Student: The target is UPF0122 protein CLH_1195 from Clostridium botulinum: MEDRVEISMLMDLYSSLLTEKQRSVMALYYDDDLSLAEIAELNKTSRQAIHDLIKRCDKQLLSYESKLNLLQKSMRKEKYIMNFLEELKEKYSVSDKDYLMFKEKLENL

The starting antibody Fv is: VH: EVQLVQSGAEVKKPGASVKVSCKASGYVFILYAIHWVRQAPGQGLEWIGGINPKDGETYYRRKFQGRVTMTADTSTSTVYMELSSLRSEDTAVYYCARVLYAKPYLGNPLAYWGQGTLVTVSS VL: DVQVTQSPSSLSASVGDRVTITCRSSQSLENVIGIDALSWYLHKPGKAPQLLIYDASIRASGVPDRFSGSGSGTDFTLTISSLQPEDFATYYCLQTRYYPLTFGQGTKVEIK

Predicted structure:
């Protein structure tokens, strides 16, 4: 099984490429911290079937990222925005409120 | 410049609580997580937990769960760590540390550190 | 929990010596975007820890060139190419890929 934080970030970007069943099981496991046995009970299937489904979804998400790099690009964009805003703050008297407003606007481009 | 200034040394008896403050300056407070690390005499560094000041979300090391509470006051740019039911083995220097990058960043190192707060627990 | 083991636990060296400290993780620290979440710290008694190296190999701002980091996955190395008087300290690695964050046990570098 992959890291919870990393999978959560990948799910935020790629979940629309998964089936509804896949999204549901992944959320129960990674977001809600249910055990494989608990998820299997809820889905009326075996622990091994849930384990295999999660492993396939992990692999799919990692494959999407390896090809599309949306998470990497998002992290690079965040670094660029932060560097730019810190430069502005150094040159001008930017309030914390305006800093956060500018950050939000830049992130939504 | 980024600065983290911690409250002064504390002497406590077993069973008491201690609340250490960490006042941040030089950056936009809510964008960066603050973590707490301690070092007991003759021991290495030990991570206690962290807090995201924006929403107050906390993560604690399991051995401290139930005894530690971290809070943030955005109006004063201050993080607090409270450790209860103190034991002699809780004697340590406690550090706050700010992460290098604003959220979300994978594998964020602890870049800026407070000066440390000695907490002594003795009978 | 991810275990991180440093080697050696201590060493004695002279000014000008090349010093190598290793850090081994029980799991790969390479995250999903190909970055190794391993950092190195210098710690002197009575002072705050100081970040030296992050992402396995990137020197933090203001850190002298004699400090370098290398390695990937599970095996990492901090190298001090020519030890200076101010470098006698305890060194720690820290993994930040997984919660809980875990430090190595430390390597004390002492003057010979």
């Amino acid at each position: 099984m992959e890291d919870r934080v990393e999978i959560s970030m990948l799910m935020d970007l790629y979940s629309s490429l998964l089936t509804e069943k896949q999204r549901s099981v992944m959320a129960l496991y990674y977001d809600d911290d249910l055990s494989l046995a608990e998820i299997a009970e809820l889905n009326k299937t075996s622990r091994q079937a849930i384990h295999d489904l999660i492993k396939r979804c992990d692999k799919q998400l990692l494959s999407y990222e390896s090809k599309l790099n949306l998470l990497q690009k998002s992290m690079r964009k965040e670094k660029y925005i932060m560097n730019f805003l810190e430069e502005l703050k150094e040159k001008y008297s930017v309030s914390d409120k305006d800093y956060l407003m500018f950050k939000e606007k830049l992130e939504n481009l | 410049e980024v600065q983290l200034v911690q409250s002064g040394a504390e002497v406590k008896k077993p069973g008491a609580s201690v609340k250490v403050s960490c006042k941040a300056s030089g950056y936009v407070f809510i964008l960066y997580a603050i973590h707490w690390v301690r070092q007991a005499p003759g021991q290495g560094l030990e991570w206690i937990g962290g807090i995201n000041p924006k929403d107050g979300e906390t993560y604690y090391r399991r051995k401290f769960q139930g005894r530690v509470t971290m809070t943030a006051d955005t109006s004063t740019s201050t993080v607090y760590m409270e450790l209860s039911s103190l034991r002699s083995e809780d004697t340590a220097v406690y550090y706050c540390a700010r992460v290098l990058y604003a959220k979300p960043y994978l594998g964020n190192p602890l870049a800026y550190w407070g000066q440390g707060t000695l907490v002594t627990v003795s009978s | 929990d991810v275990q991180v083991t440093q080697s050696p636990s201590s060493l004695s060296a002279s000014v000008g010596d090349r010093v190598t400290i290793t850090c081994r993780s029980s799991q790969s620290l390479e995250n999903v975007i190909g970055i190794d979440a391993l950092s190195w710290y210098l710690h002197k008694p009575g002072k705050a820890p100081q970040l030296l190296i992050y992402d396995a190999s990137i020197r933090a701002s203001g850190v002298p060139d004699r400090f370098s980091g290398s390695g990937s996955g599970t095996d990492f190395t901090l190298t001090i190419s020519s030890l200076q008087p101010e470098d006698f300290a305890t060194y720690y690695c820290l993994q930040t890929r997984y919660y809980p964050l875990t430090f190595g046990q430390g390597t004390k570098v002492e003057i010979k």

Tutor: All structures and outcomes here come from computation rather than laboratory measurement.

Student: Numbering each chain sequentially, the first step puts aspartate in place of heavy Tyr105 in CDR-H3 and leucine in place of light Val32 in CDR-L1. What happens?

Tutor: The pair is predicted to be tolerated, without gain, so the starting design stays. Tyr105 rests against target Met75 and Lys79, whereas aspartate only grazes target Val5 and Met9. Light Leu32 keeps valine's contacts with target Glu6 and Leu10 and trades Leu62 for Leu71. Heavy Tyr101 and light Tyr98 also lose packing, so the contacts don't explain the even result.

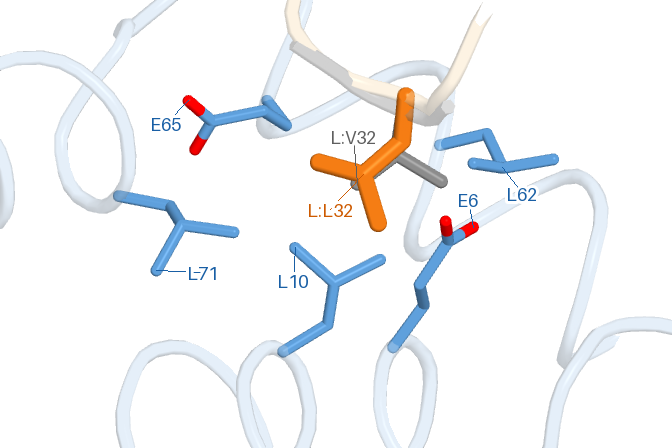
Leucine in place of light Val32 near target Glu6, Leu10, Leu62 and Leu71, with the old side chain gray, the new one orange and target residues blue. Throughout, dashed lines are the polar contacts of just the one model drawn; the text goes by what most predictions agree on, which may be fewer bonds.

Student: What about glycine in place of heavy Ala102 in CDR-H3, with arginine in place of light Gly34 in CDR-L1?

Tutor: This is computed to be favorable, and both mutations carry forward. Alanine lies against target Met82, while glycine only brushes it and Glu78. Arginine hydrogen-bonds to target Asn69 from a position that had no steady contact. Heavy Tyr32 now meets target Met82, and light Ile33 gains a backbone hydrogen bond with target Gln72. The loops may settle better, but neither mutation can be credited alone.

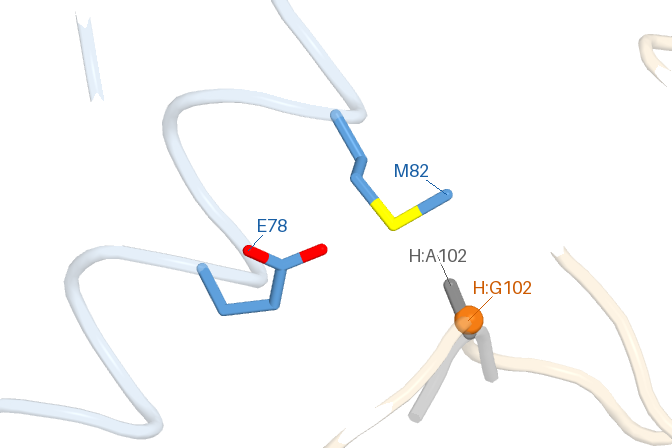
Glycine in place of heavy Ala102, beside target Glu78 and Met82.

Student: And tryptophan in place of light Leu101, in CDR-L3?

Tutor: It is superior by the score and joins the best design so far. Neither residue touches the target consistently, so contacts offer no explanation. The larger ring might brace the neighboring loops.

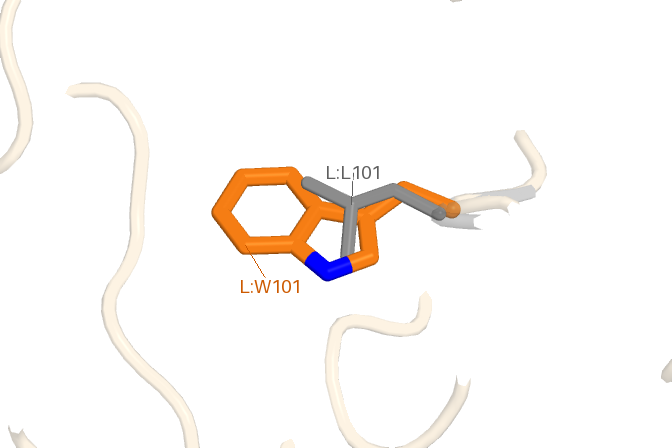
Tryptophan in place of light Leu101, with no target residue near enough to draw.

Student: Next come valine in place of heavy Tyr32 in CDR-H1 and phenylalanine in place of heavy Leu106 in CDR-H3.

Tutor: That is a predicted loss, and neither is kept. Valine scarcely reaches target Met82, which tyrosine covered. Phenylalanine retains leucine's contacts with target Glu6 and Met9 and adds Leu71 and Met75, while heavy Arg98 gains a salt bridge to target Glu86. Uncovering Met82 or accommodating a bulkier residue at heavy 106 may outweigh those additions.

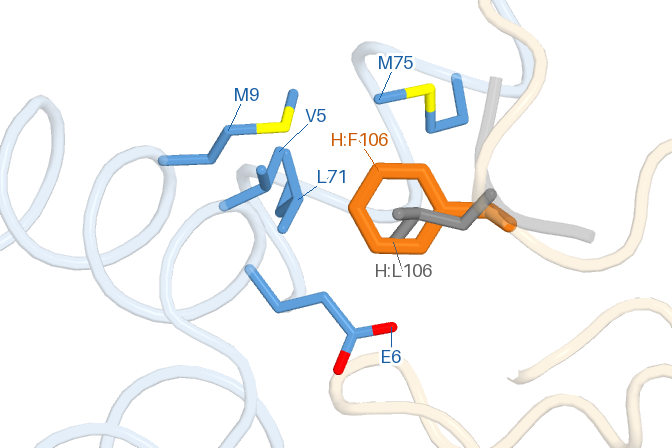
Phenylalanine in place of heavy Leu106, among target Val5, Glu6, Met9, Leu71 and Met75.

Student: How does phenylalanine in place of heavy Pro104 in CDR-H3 fare, with lysine in place of light Arg97 in CDR-L3?

Tutor: The step is computed to be neutral, leaving the best design so far unchanged. Like proline, phenylalanine only skims target Met9 and Met75. Lysine still touches target Glu6 but lacks arginine's salt bridge. A backbone hydrogen bond appears between light Val32 and target Glu6 as the one between light Ile33 and target Gln72 disappears, so the changes may offset each other.

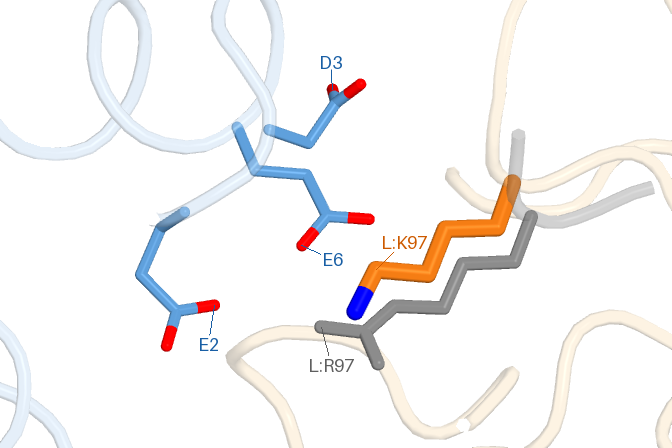
Lysine in place of light Arg97, near target Glu2, Asp3 and Glu6.

Student: What does asparagine in place of light Asp36 do in CDR-L1?

Tutor: It is predicted to be tolerated, but brings no advantage and isn't adopted. Neither residue has a steady target contact, which may be why removing the charge matters little. Elsewhere, heavy Pro104 settles against target Met9 and Met75, while light Val32 leaves target Leu10.

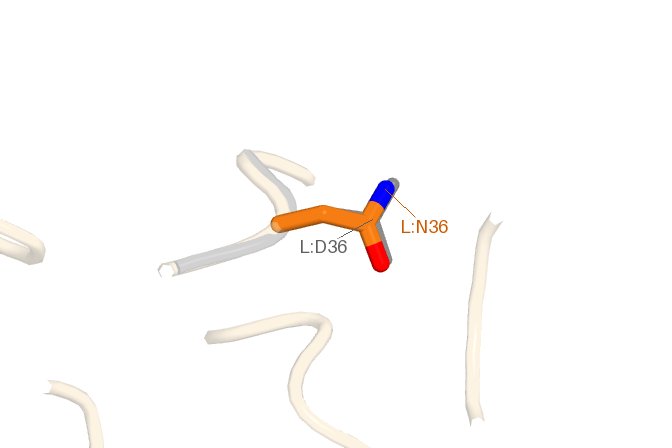
Asparagine in place of light Asp36, with no target residue close enough to show.

Student: Suppose CDR-L1 takes tyrosine in place of light Val32 and asparagine in place of light Arg34.

Tutor: The result is about level by the score, so valine and arginine stay. Tyrosine gives up target Leu10 and Leu62, lies against Glu65, Leu71 and Met75, and forms hydrogen bonds with Glu6 and Gln72. Asparagine loses arginine's bond to target Asn69. The whole antibody shifts, taking heavy Val28 and Leu31 off target Tyr99. It looks like a different fit of similar quality.

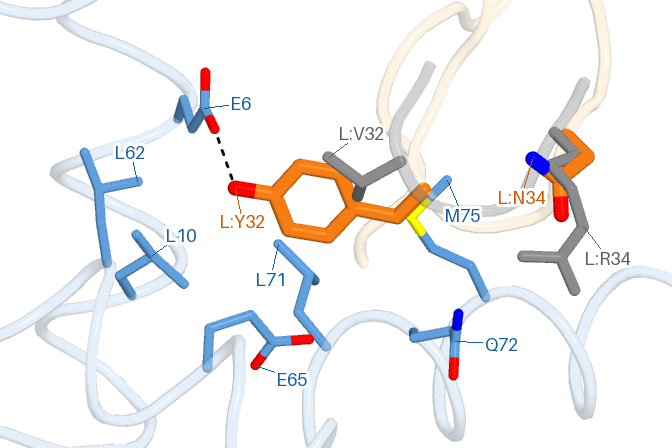
Tyrosine in place of light Val32 and asparagine in place of light Arg34, with the old binder overlaid on the new pose near target Glu6, Glu65, Leu71 and Gln72.

Student: And tyrosine in place of heavy Leu106, on its own?

Tutor: That is predicted to be severely damaging, and leucine is retained. Leucine sits against target Glu6 and Met9. Tyrosine keeps Glu6 but leaves Met9 for Val5 and Asp3, hydrogen-bonding to the latter. Light Val32 also loses target Leu10, and light Ile33 loses target Met75. The long, polar-tipped ring seems to disturb more hydrophobic packing than new hydrogen bonds can repay.

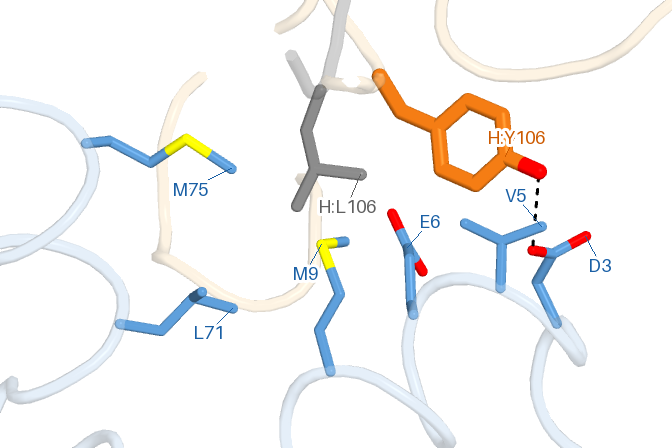
Tyrosine in place of heavy Leu106, near target Asp3, Val5, Glu6 and Met9.

Student: What follows from histidine in place of light Val32?

Tutor: A large predicted loss, so it is dropped. Valine nestles against target Glu6, Leu10 and Leu62, but with histidine the antibody cannot be placed reliably. Size alone is an unlikely cause, since leucine and tyrosine were tolerated in paired mutations. Histidine's more polar ring may suit this leucine-rich patch poorly.

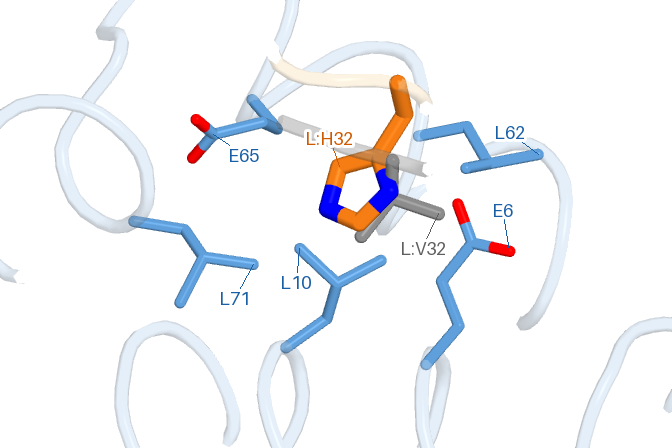
Histidine in place of light Val32, with target Glu6, Leu10, Leu62, Glu65 and Leu71.

Student: How about tryptophan in place of heavy Tyr32, plus glutamine in place of light Ile33 in CDR-L1?

Tutor: This design is far inferior by the score and is set aside. Tyrosine contacted target Met82, and isoleucine lay across target Leu71, Gln72 and Met75. The new arrangement is too uncertain to assign contacts. A polar amide on that largely hydrophobic surface could be responsible, as could tryptophan's bulk.

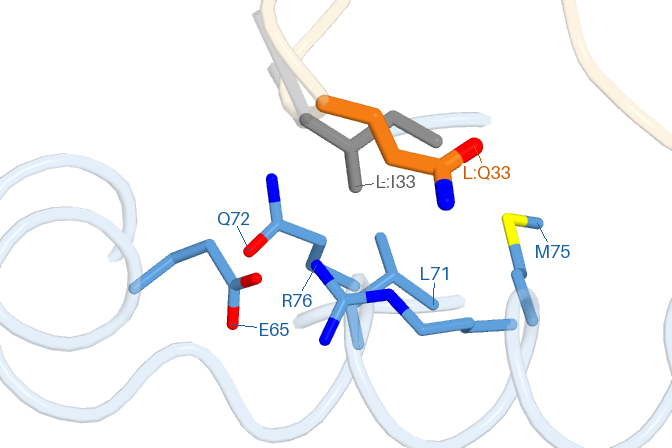
Glutamine in place of light Ile33, with target Leu71, Gln72 and Met75.

Student: Within CDR-H3, what of isoleucine in place of heavy Gly102 and tryptophan in place of heavy Pro104?

Tutor: They are computed to be unfavorable and aren't carried forward. Isoleucine reaches target Met82 and Lys103 where glycine had no steady contact, and tryptophan presses on target Met75, which proline only grazed. However, heavy Tyr32 loses target Met82, light Ile33 loses target Met75, and heavy Lys103 approaches the target's own Lys103. The added bulk may displace useful neighbors and bring like charges together.

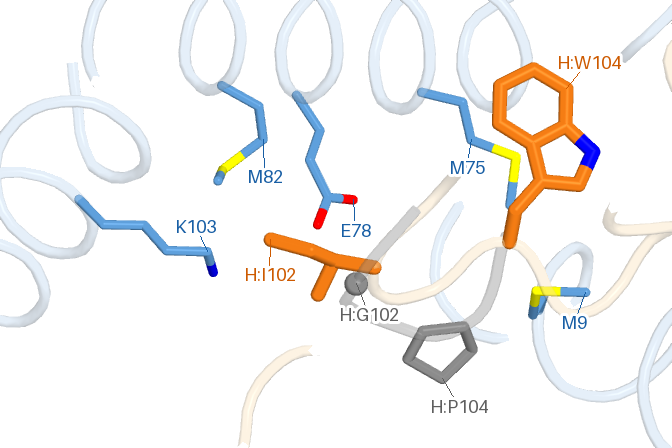
Isoleucine in place of heavy Gly102 and tryptophan in place of heavy Pro104, near target Met9, Met75, Met82 and Lys103.

Student: And serine in place of heavy Pro104, with leucine in place of light Ile33?

Tutor: The pair is inferior by the score, so the best design so far stands. Serine stays as marginal to target Met9 and Met75 as proline. Leucine preserves isoleucine's packing but lacks the backbone hydrogen bond with target Gln72, and heavy Lys103 again nears target Lys103. That bond also vanished in a neutral step, so charge repulsion or a looser loop may contribute.

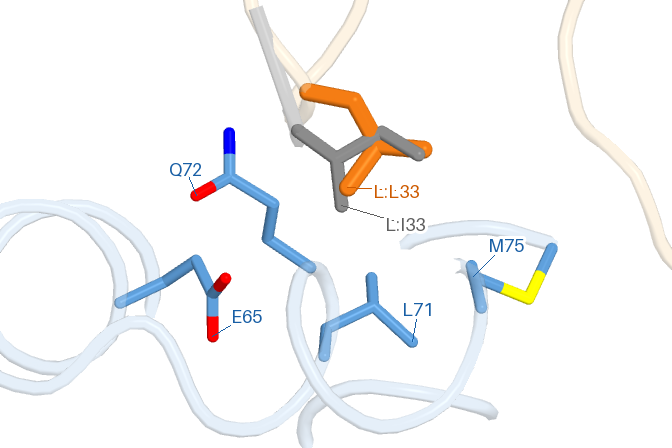
Leucine in place of light Ile33, beside target Glu65, Leu71, Gln72 and Met75.

Student: What happens with glutamine in place of heavy Tyr101 and tyrosine in place of heavy Lys103, both in CDR-H3?

Tutor: This is predicted to be advantageous, and both enter the best design so far. Glutamine gives up Tyr101's packing and hydrogen bond with target Lys79. But where lysine touched only target Glu78, the new tyrosine spans Met75, Glu78, Lys79 and Met82. An aromatic ring suits methionines and the carbon stems of charged residues, and removing lysine may avoid repulsion. The two mutations' shares aren't separated.

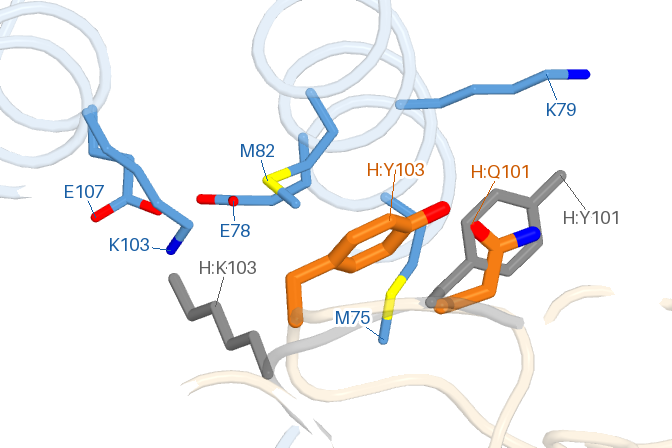
Tyrosine in place of heavy Lys103 and glutamine in place of heavy Tyr101, near target Met75, Glu78, Lys79 and Met82.

Student: In the same loop, what about threonine in place of heavy Val99 and alanine in place of heavy Gly102?

Tutor: The predicted effect is negligible, and neither is adopted. Heavy 99 has no steady target contact either way. Alanine rests on target Met82, which glycine only brushes, and heavy Tyr105 gains a hydrogen bond to target Lys79, without net benefit. Glycine itself therefore seems inessential.

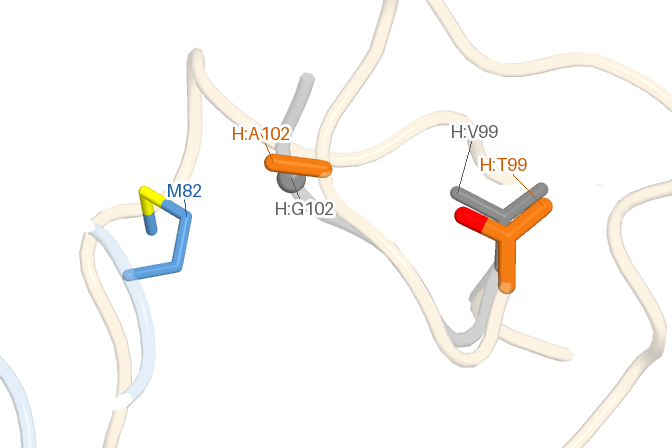
Alanine in place of heavy Gly102 and threonine in place of heavy Val99, with target Met82.

Student: Which design is best overall?

Tutor: The one carrying heavy Gln101, Gly102 and Tyr103 with light Arg34 and Trp101. It is far superior to the start by the score, with moderate confidence in its predicted interface.

Its sequence is: VH: EVQLVQSGAEVKKPGASVKVSCKASGYVFILYAIHWVRQAPGQGLEWIGGINPKDGETYYRRKFQGRVTMTADTSTSTVYMELSSLRSEDTAVYYCARVLQGYPYLGNPLAYWGQGTLVTVSS VL: DVQVTQSPSSLSASVGDRVTITCRSSQSLENVIRIDALSWYLHKPGKAPQLLIYDASIRASGVPDRFSGSGSGTDFTLTISSLQPEDFATYYCLQTRYYPWTFGQGTKVEIK

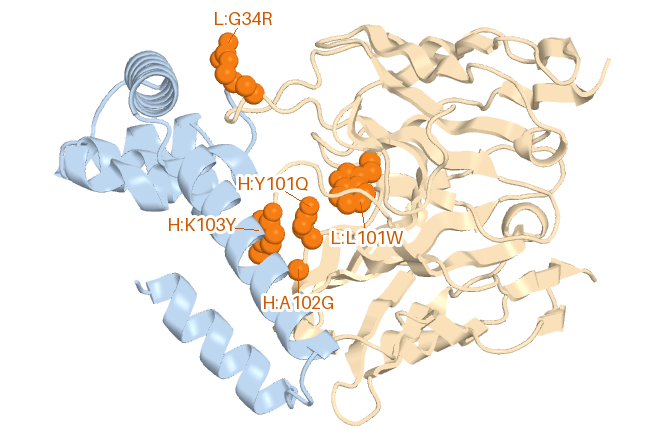
The whole final complex, with the target pale blue, the binder pale orange and side chains that differ from the start as orange spheres.

Student: So what does this target want from a binder?

Tutor: The predictions favor hydrophobic packing along its helices. In the heavy chain, that means aliphatic Val28, Ile30 and Leu31 around target Tyr99 and Leu100, aromatic Tyr32 on target Met82, Tyr103 stretching from target Met75 to Met82, and Leu106 on target Glu6 and Met9. Heavy 102 appears best kept small.

In the light chain, they favor nonpolar Val32 against target Leu10 and Leu62, and Ile33 against target Leu71, Gln72 and Met75. Light Arg97 pairs with target Glu6 and light Tyr98 meets target Asp3, while light Trp101 helps without steady contact.

They argue most clearly against tyrosine at heavy 106 and histidine at light 32. Paired mutations also caution against replacing heavy Tyr32 or light Ile33, enlarging heavy 102 and 104 together, or bringing positive charge near target Lys103. Extra contacts alone don't ensure a predicted gain, especially when existing packing is lost.